# Fitting a nanobody to a helical patch on a peroxiredoxin

How do you grip a protein surface where greasy and charged side chains sit side by side? Our target, a peroxiredoxin from unclassified Candidatus Aminicenantes, offers helices on which leucine, valine and alanine mingle with glutamine, lysine and acidic residues. A binder has to shield the nonpolar parts from water without stranding the polar ones.

Here is the target: MAKKMVLALASSGVEKLTVGGIILSGAVAQDMEVKVFLLLGGAYAFRKDVADKIQDPGEAHYNKEELLNGFQRANVPYWLDYYKQAKELGNVTFLLCGTAGKIWISDKPEDFVDLVDEVCGIGEYISSIEEADFHIII

And here is our starting nanobody: QVQLQESGGGLVQAGGSLRLSCAASGYTISNFLTGWYRQAPGKEREFVAAILFFGPIKYADSVKGRFTISRDNAKNTVYLQMNSLKPEDTAVYYCAAINLSRGKYDYWGQGTQVTVSS

In silico complex, binder last:
Amino acid sequence: MAKKMVLALASSGVEKLTVGGIILSGAVAQDMEVKVFLLLGGAYAFRKDVADKIQDPGEAHYNKEELLNGFQRANVPYWLDYYKQAKELGNVTFLLCGTAGKIWISDKPEDFVDLVDEVCGIGEYISSIEEADFHIII
Amino acid sequence: QVQLQESGGGLVQAGGSLRLSCAASGYTISNFLTGWYRQAPGKEREFVAAILFFGPIKYADSVKGRFTISRDNAKNTVYLQMNSLKPEDTAVYYCAAINLSRGKYDYWGQGTQVTVSS
Repeated sequence: MAKKMVLALASSGVEKLTVGGIILSGAVAQDMEVKVFLLLGGAYAFRKDVADKIQDPGEAHYNKEELLNGFQRANVPYWLDYYKQAKELGNVTFLLCGTAGKIWISDKPEDFVDLVDEVCGIGEYISSIEEADFHIII
Repeated sequence: QVQLQESGGGLVQAGGSLRLSCAASGYTISNFLTGWYRQAPGKEREFVAAILFFGPIKYADSVKGRFTISRDNAKNTVYLQMNSLKPEDTAVYYCAAINLSRGKYDYWGQGTQVTVSS
């Protein structure tokens, strides 16, 4: 049976979103079933009007220019590309926390990038963790 | 302009091996999602293998343990080593480089025929 991962995106810092994407790529390569939960920071980052414009680190003491130059040197793609790749090649479901969506704009999937599959509440998140082999929150 | 050229196809008996090559020009191959797809007559094109961003490798279930994808960045070339070939592997094999950012076009080679006889 395929192993199950819950990946919760709670941050909108570019470094956090990138790490989440790298982890997701590894899970996809191992044929895991992954649910990606968009919590507060993830819900912000996945807005249609935001997703292609995130370059700021979430960690206050990081030097932004140094981080972005490092990404370029290491051939790290834009953070969103990892999630698009995962949807194309993997068994990945993106779930928007309805409350988190409403905090920023709405609980309507059409206000978010096309990757978003479902809207959910905290009950579904907790139930999914209970069933998962791996749970990671970033 | 991105160009992809497949080579290495041919006729082989069941149980045999072939190595496909995909030479890329017009870009650095490590900057794209790079992989192999195949299409048998009358069927839809299907995923075979890919090297994901940051290096993880994914295979279709039907080829796991038999096929190996690899990349030589110095030659800007992606390979597909196909072992233990079966008649159902008969197809045109396509190399693809996919840029998922901002709705950019996918790039496909012309294809190379692989025919596996009984």

Every structure and binding outcome you will see comes from a computer prediction, not an experiment. Residues are numbered sequentially along each chain, with no antibody scheme.

At the outset, the binder's Leu33, Phe47, Leu52 and Phe53 gather around the target's Gln85 and Leu89, while its Lys58 and Lys64 pair with the target's Asp31. Each design is built on the best design so far and compared with it.

## Asn31Gln + Leu100Tyr

In the binder's CDR1, Asn31 grazes the target's Asn75. In CDR3, Leu100 rests against the target's Lys84 and Gln85, with a backbone hydrogen bond to Lys84.

The new design is neither a better nor a poorer predicted binder, so we keep the original. Tyr100 extends to the target's Asp81 and the binder's Lys104 pairs with Glu88, but Lys58 leaves the target's Leu89. Gains and losses may cancel.

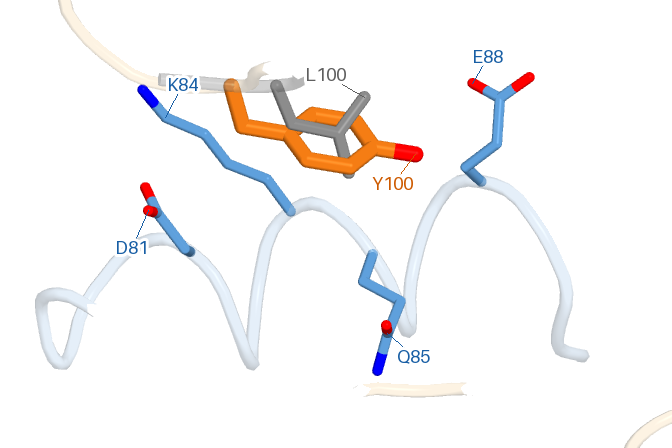
Leu100Tyr beside the target's Asp81, Lys84, Gln85 and Glu88, with the old side chain gray, the new one orange and target residues blue. The close-ups each come from a single predicted structure, whose polar contacts are dashed; only those that persist from model to model count as bonds in the text.

## Asn31Gly + Ile57Tyr + Leu100Phe

Asn31 and Leu100 start from the same contacts, and Ile57, in CDR2, only brushes the target's Ala29.

This is a better predicted binder, and we carry all three substitutions forward. Phe100 keeps the backbone bond and spans the target's Asp81, Lys84, Gln85 and Glu88. Gly31 makes no lasting contact and Tyr57 stays marginal, while the binder's Leu52, Lys58 and Ile98 gain contacts. A flat ring plausibly suits the carbon stretches of those polar side chains, though we cannot credit it alone.

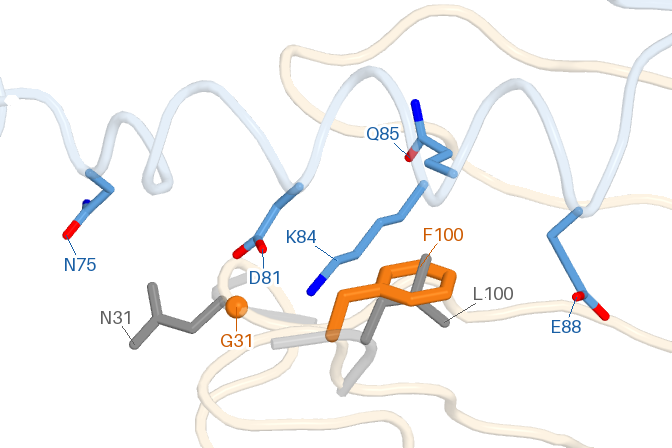
Leu100Phe and Asn31Gly with the target's Asn75, Asp81, Lys84, Gln85 and Glu88.

## Lys58Arg

The binder's Lys58, in CDR2, lies against the target's Val28 and Leu89, hydrogen-bonds to the Val28 backbone and forms a salt bridge with Asp31.

Arginine makes a far poorer predicted binder. The salt bridge survives, but the hydrogen bond moves to the Leu89 backbone, and CDR3 loses contacts with the target's Glu88 and Asp81. Charge alone seems insufficient: the broader arginine head probably shifts the whole fit.

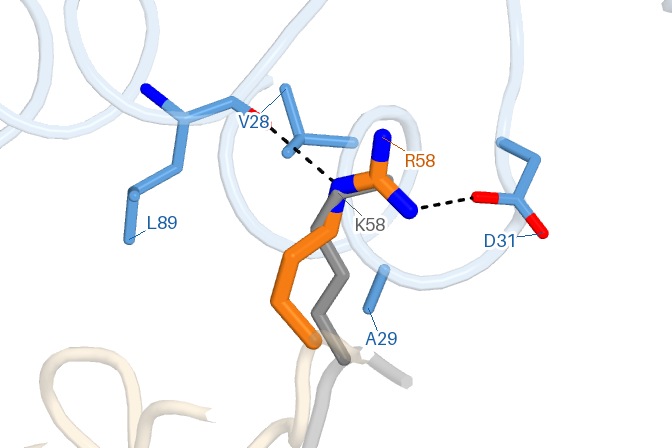
Lys58Arg among the target's Val28, Ala29, Asp31 and Leu89.

## Ser30Met + Phe100Leu + Ser101Gly

Ser30, in CDR1, skims the target's Asn75. Phe100 covers the helix from Asp81 to Glu88, and Ser101 hydrogen-bonds to Asp81.

We get a poorer predicted binder. Met30 and Gly101 find no stable partner, Leu100 lacks the Asp81 contact and the backbone bond, and the binder's Lys104 loses its salt bridge with Glu88. A looser CDR3 is the likely cause.

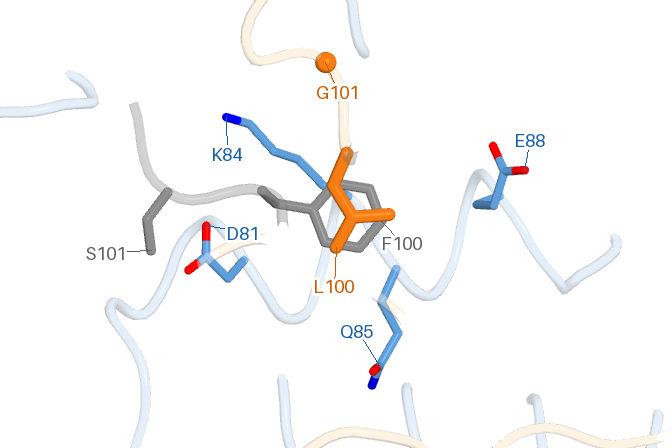
Phe100Leu and Ser101Gly beside the target's Asp81, Lys84, Gln85 and Glu88.

## Leu52Thr + Phe53Tyr

Both positions are in CDR2. Leu52 touches the target's Ser25, Val28, Gln85 and Leu89. Phe53 nestles against Pro77, Asp81, Tyr82 and Gln85, with a backbone hydrogen bond to Gln85.

The result is a much poorer predicted binder, with no reliable placement on the target. Each substitution puts a hydroxyl into a close-fitting region, which may be costly, but we cannot tell which matters more.

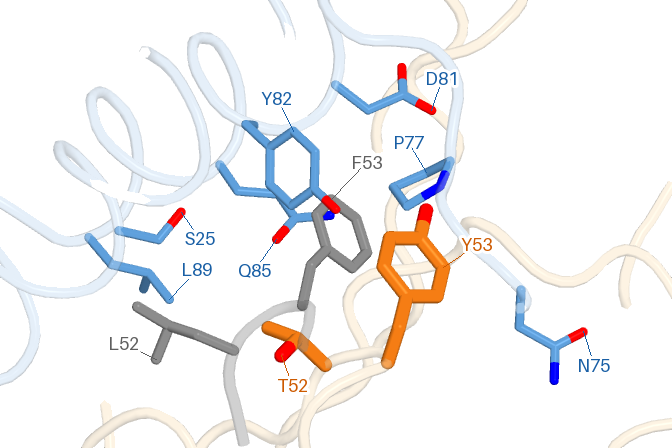
Phe53Tyr and Leu52Thr with the target's Ser25, Asn75, Pro77, Asp81, Tyr82, Gln85 and Leu89.

## Pro56Ser + Tyr57His + Ser101Gly

The binder's Pro56 sits against the target's Ser25, Tyr57 brushes Ala29, and Ser101 bonds to Asp81.

This combination is a far poorer predicted binder. Ser56 and His57 merely graze Ala29, and Gly101 gives up the hydrogen bond. The binder's Phe54 gains the target's Tyr82, but the Lys58 bond to Val28 and the Lys104 bridge to Glu88 vanish. Losing proline's rigidity may unsettle CDR2 just as CDR3 loses an anchor.

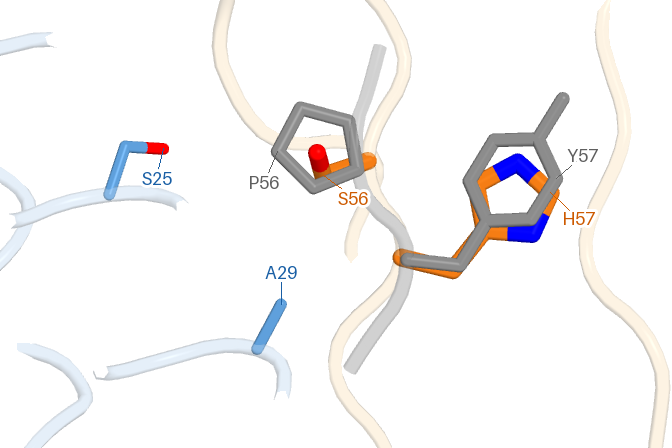
Pro56Ser and Tyr57His near the target's Ser25 and Ala29.

## Ser101Arg + Arg102Gly

In CDR3, Ser101 hydrogen-bonds to the target's Asp81, while Arg102 has no regular partner.

Here we obtain a better predicted binder, and it becomes the best design so far. Arg101 lies along Asp81 and forms a salt bridge with it, Gly102 stays clear, and the binder's Phe54 picks up the target's Ala74 and Asn75. The pair moves a positive charge to where an acid can meet it, which probably explains the gain.

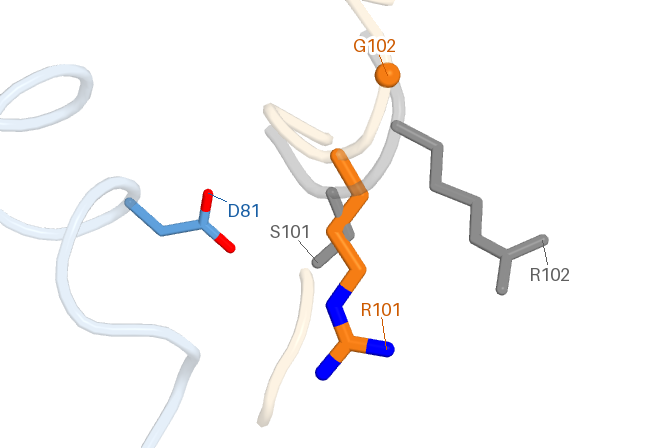
Ser101Arg and Arg102Gly beside the target's Asp81.

## Tyr59Ile + Phe100Lys

The binder's Tyr59, in CDR2, only just reaches the target's Asp31, while Phe100 lies across Asp81, Lys84, Gln85 and Glu88.

What comes out is a far poorer predicted binder that cannot be placed with confidence. Despite the nearby acids, lysine gives up the flat ring and may be repelled by the target's Lys84. Ile59 could also disturb the nanobody itself.

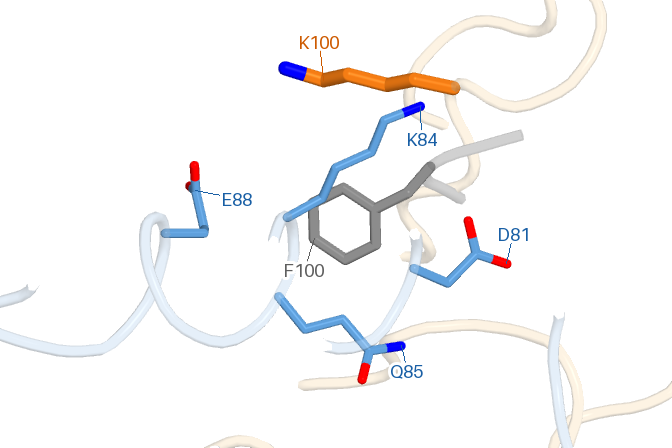
Phe100Lys with the target's Asp81, Lys84, Gln85 and Glu88.

## Phe54Gly + Tyr57Leu

In CDR2, Phe54 leans on the target's Ala74, Asn75 and Val76, and Tyr57 remains at the fringe of Ala29.

This design is a better predicted binder, and we keep both substitutions. Yet Gly54 holds no contact, Leu57 is still marginal, and the binder's Pro56 loses Ala29. The contacts do not explain the gain; perhaps glycine lets the loop turn more easily.

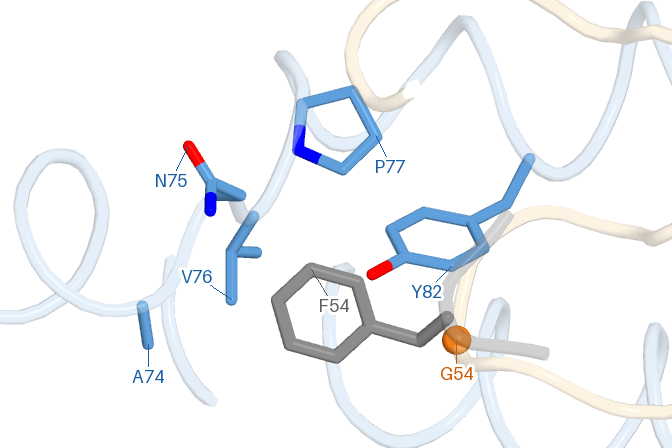
Phe54Gly near the target's Ala74, Asn75, Val76, Pro77 and Tyr82.

## Gly31Thr

The binder's Gly31, in CDR1, has no consistent contact with the target.

Threonine gives a better predicted binder, so it stays. It makes no consistent contact either, so the effect is presumably indirect, perhaps a stiffer CDR1.

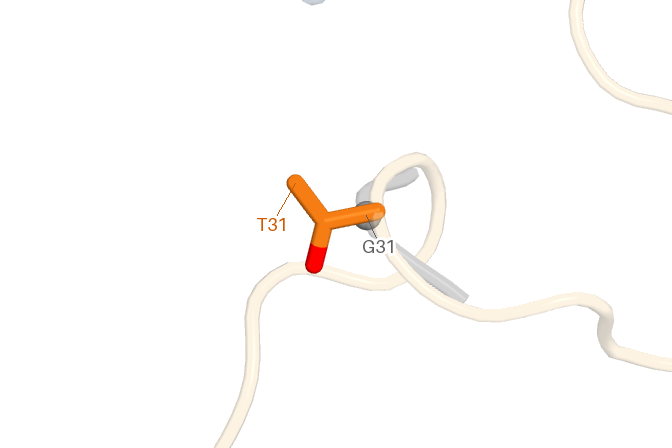
Gly31Thr, with no target residue close enough to be drawn.

## Lys104Ile

The binder's Lys104, in CDR3, forms a salt bridge with the target's Glu88.

With isoleucine, the design is a far poorer predicted binder. Ile104 finds no partner, and the binder's Lys58 slips off Ala29. Because this substitution comes alone, it is good evidence that the charge pair matters in this design.

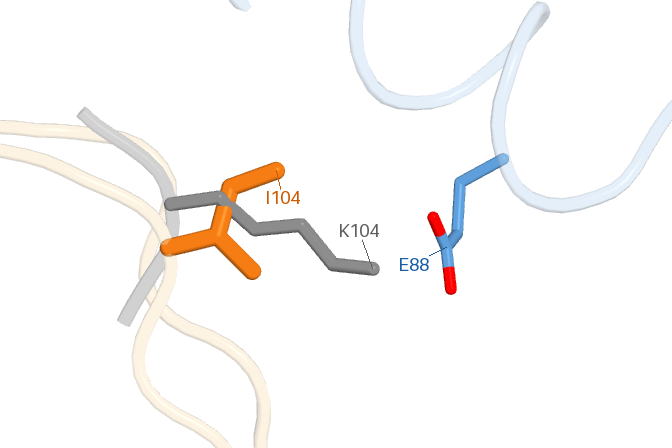
Lys104Ile beside the target's Glu88.

## Ser30Asp + Tyr105Lys

The binder's Ser30 skims the target's Asn75, and Tyr105, in CDR3, has no lasting contact.

We have an about equally good predicted binder, and neither substitution is kept. Asp30 now touches and hydrogen-bonds to Asn75, while Lys105 stays free. An exposed hydrogen bond may simply replace one with water.

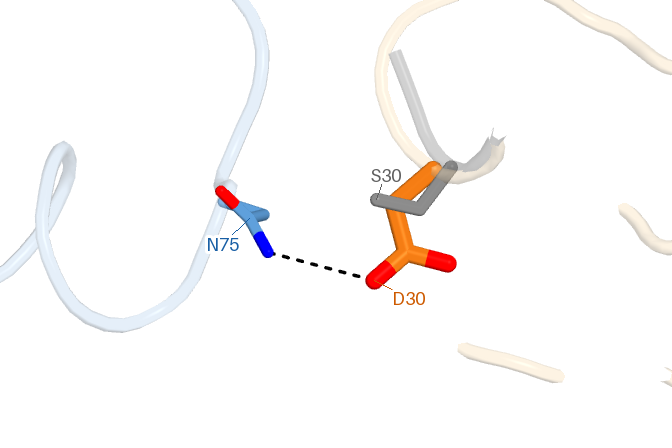
Ser30Asp beside the target's Asn75.

## Ser30Thr + Leu33Arg

In CDR1, Ser30 again skims the target's Asn75, and Leu33 rests on Gln85 and Leu89.

The pair yields a much poorer predicted binder. Thr30 changes little. Arg33 keeps leucine's contacts and even adds a salt bridge with Glu88, but the binder's Leu52 loses Val28 and Ala29, and Lys58 loses Ala29. The long, charged side chain probably pushes CDR2 away from that helix.

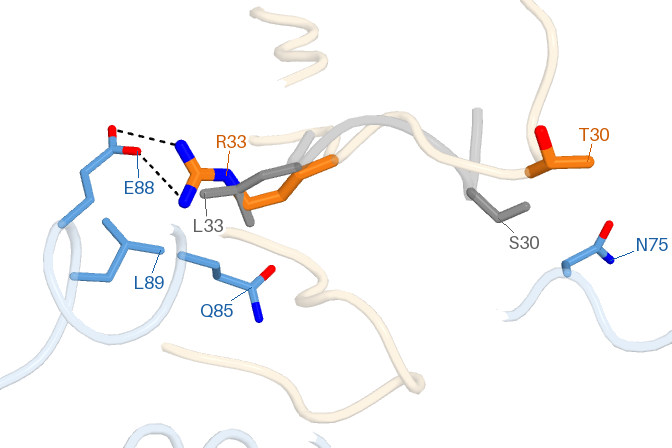
Leu33Arg and Ser30Thr with the target's Asn75, Gln85, Glu88 and Leu89.

## Phe53Leu + Pro56Tyr + Phe100Tyr

The binder's Phe53 fits against the target's Pro77, Asp81, Tyr82 and Gln85. Pro56 touches Ser25 and Gly26, and Phe100 spans Asp81 to Glu88.

Together these make a far poorer predicted binder. Leu53 keeps the same partners and Tyr56 adds Ala29, but Tyr100 loses the backbone bond to Lys84. The binder's Tyr100, Ile98 and Lys104 all let go of Glu88. Tyrosine at 100 was tolerated earlier, so the CDR2 substitutions may share the blame.

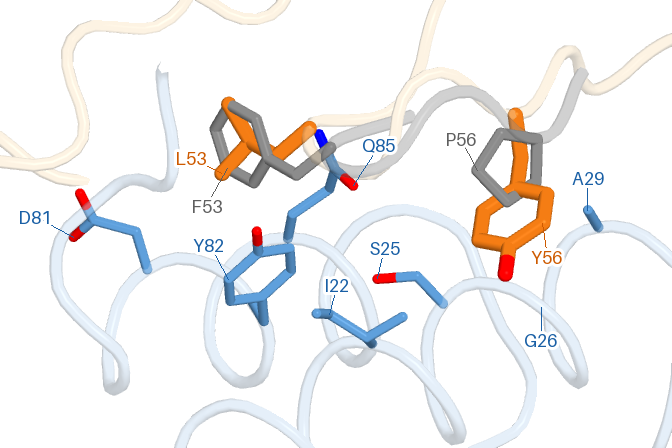
Phe53Leu and Pro56Tyr with the target's Ile22, Ser25, Gly26, Ala29, Asp81, Tyr82 and Gln85.

## Lys58Trp + Arg101His + Lys104Asn

The binder's Lys58, Arg101 and Lys104 pair with the target's Asp31, Asp81 and Glu88, respectively. Lys58 also touches Val28, Ala29 and Leu89, and Arg101 touches Tyr78.

This is a far poorer predicted binder, with no trustworthy bound arrangement. Removing these positive charges likely leaves the acids unpaired, and tryptophan may crowd a spot that did not suit even arginine.

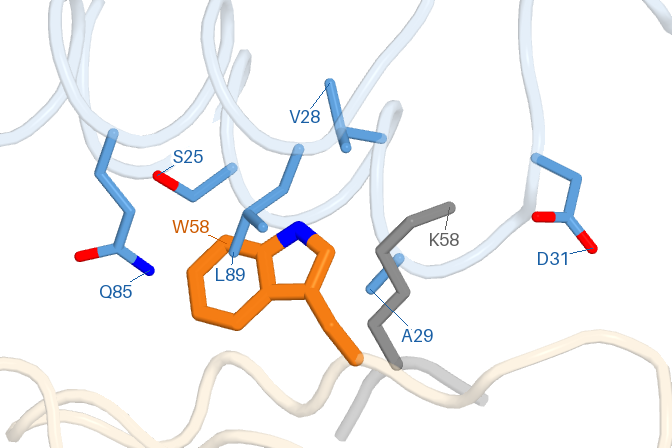
Lys58Trp with the target's Ser25, Val28, Ala29, Asp31, Gln85 and Leu89.

## What this target asks of a binder

The best design overall carries Asn31Thr + Phe54Gly + Ile57Leu + Leu100Phe + Ser101Arg + Arg102Gly. It is a far better predicted binder than the start, with a confidently modelled interface.

Here is its sequence: QVQLQESGGGLVQAGGSLRLSCAASGYTISTFLTGWYRQAPGKEREFVAAILFGGPLKYADSVKGRFTISRDNAKNTVYLQMNSLKPEDTAVYYCAAINFRGGKYDYWGQGTQVTVSS

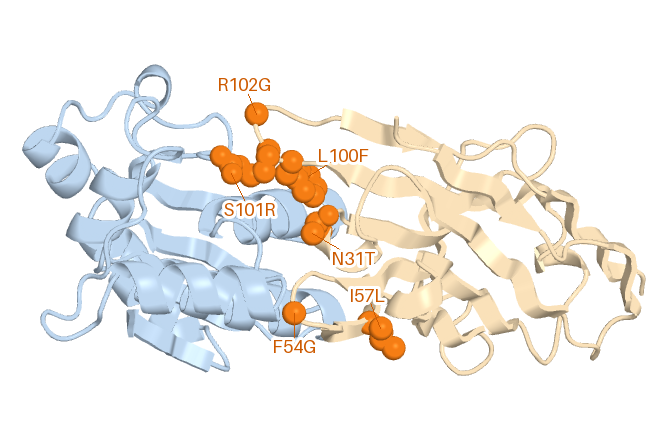
The whole final complex, target pale blue and binder pale orange, with side chains that differ from the start as orange spheres.

The predictions favor a nonpolar center. The binder's Leu33, Phe47, Leu52 and Phe53 surround the target's Gln85 and Leu89, Pro56 sits on Ser25 and Gly26, and Phe100 lies along the helix from Asp81 to Glu88.

Around that center, they favor positive side chains matched to the target's acids: Lys58 and Lys64 for Asp31, Arg101 for Asp81, and Lys104 for Glu88. The strongest evidence is for the lysines at 58 and 104, each tested alone. At the edges, the binder's Thr31, Gly54 and Gly102 are accepted without steady contacts.

The predictions argue against enlarging position 58, removing those positive charges, or putting polar or charged groups into the center. An added contact is not enough if it dislodges its neighbors.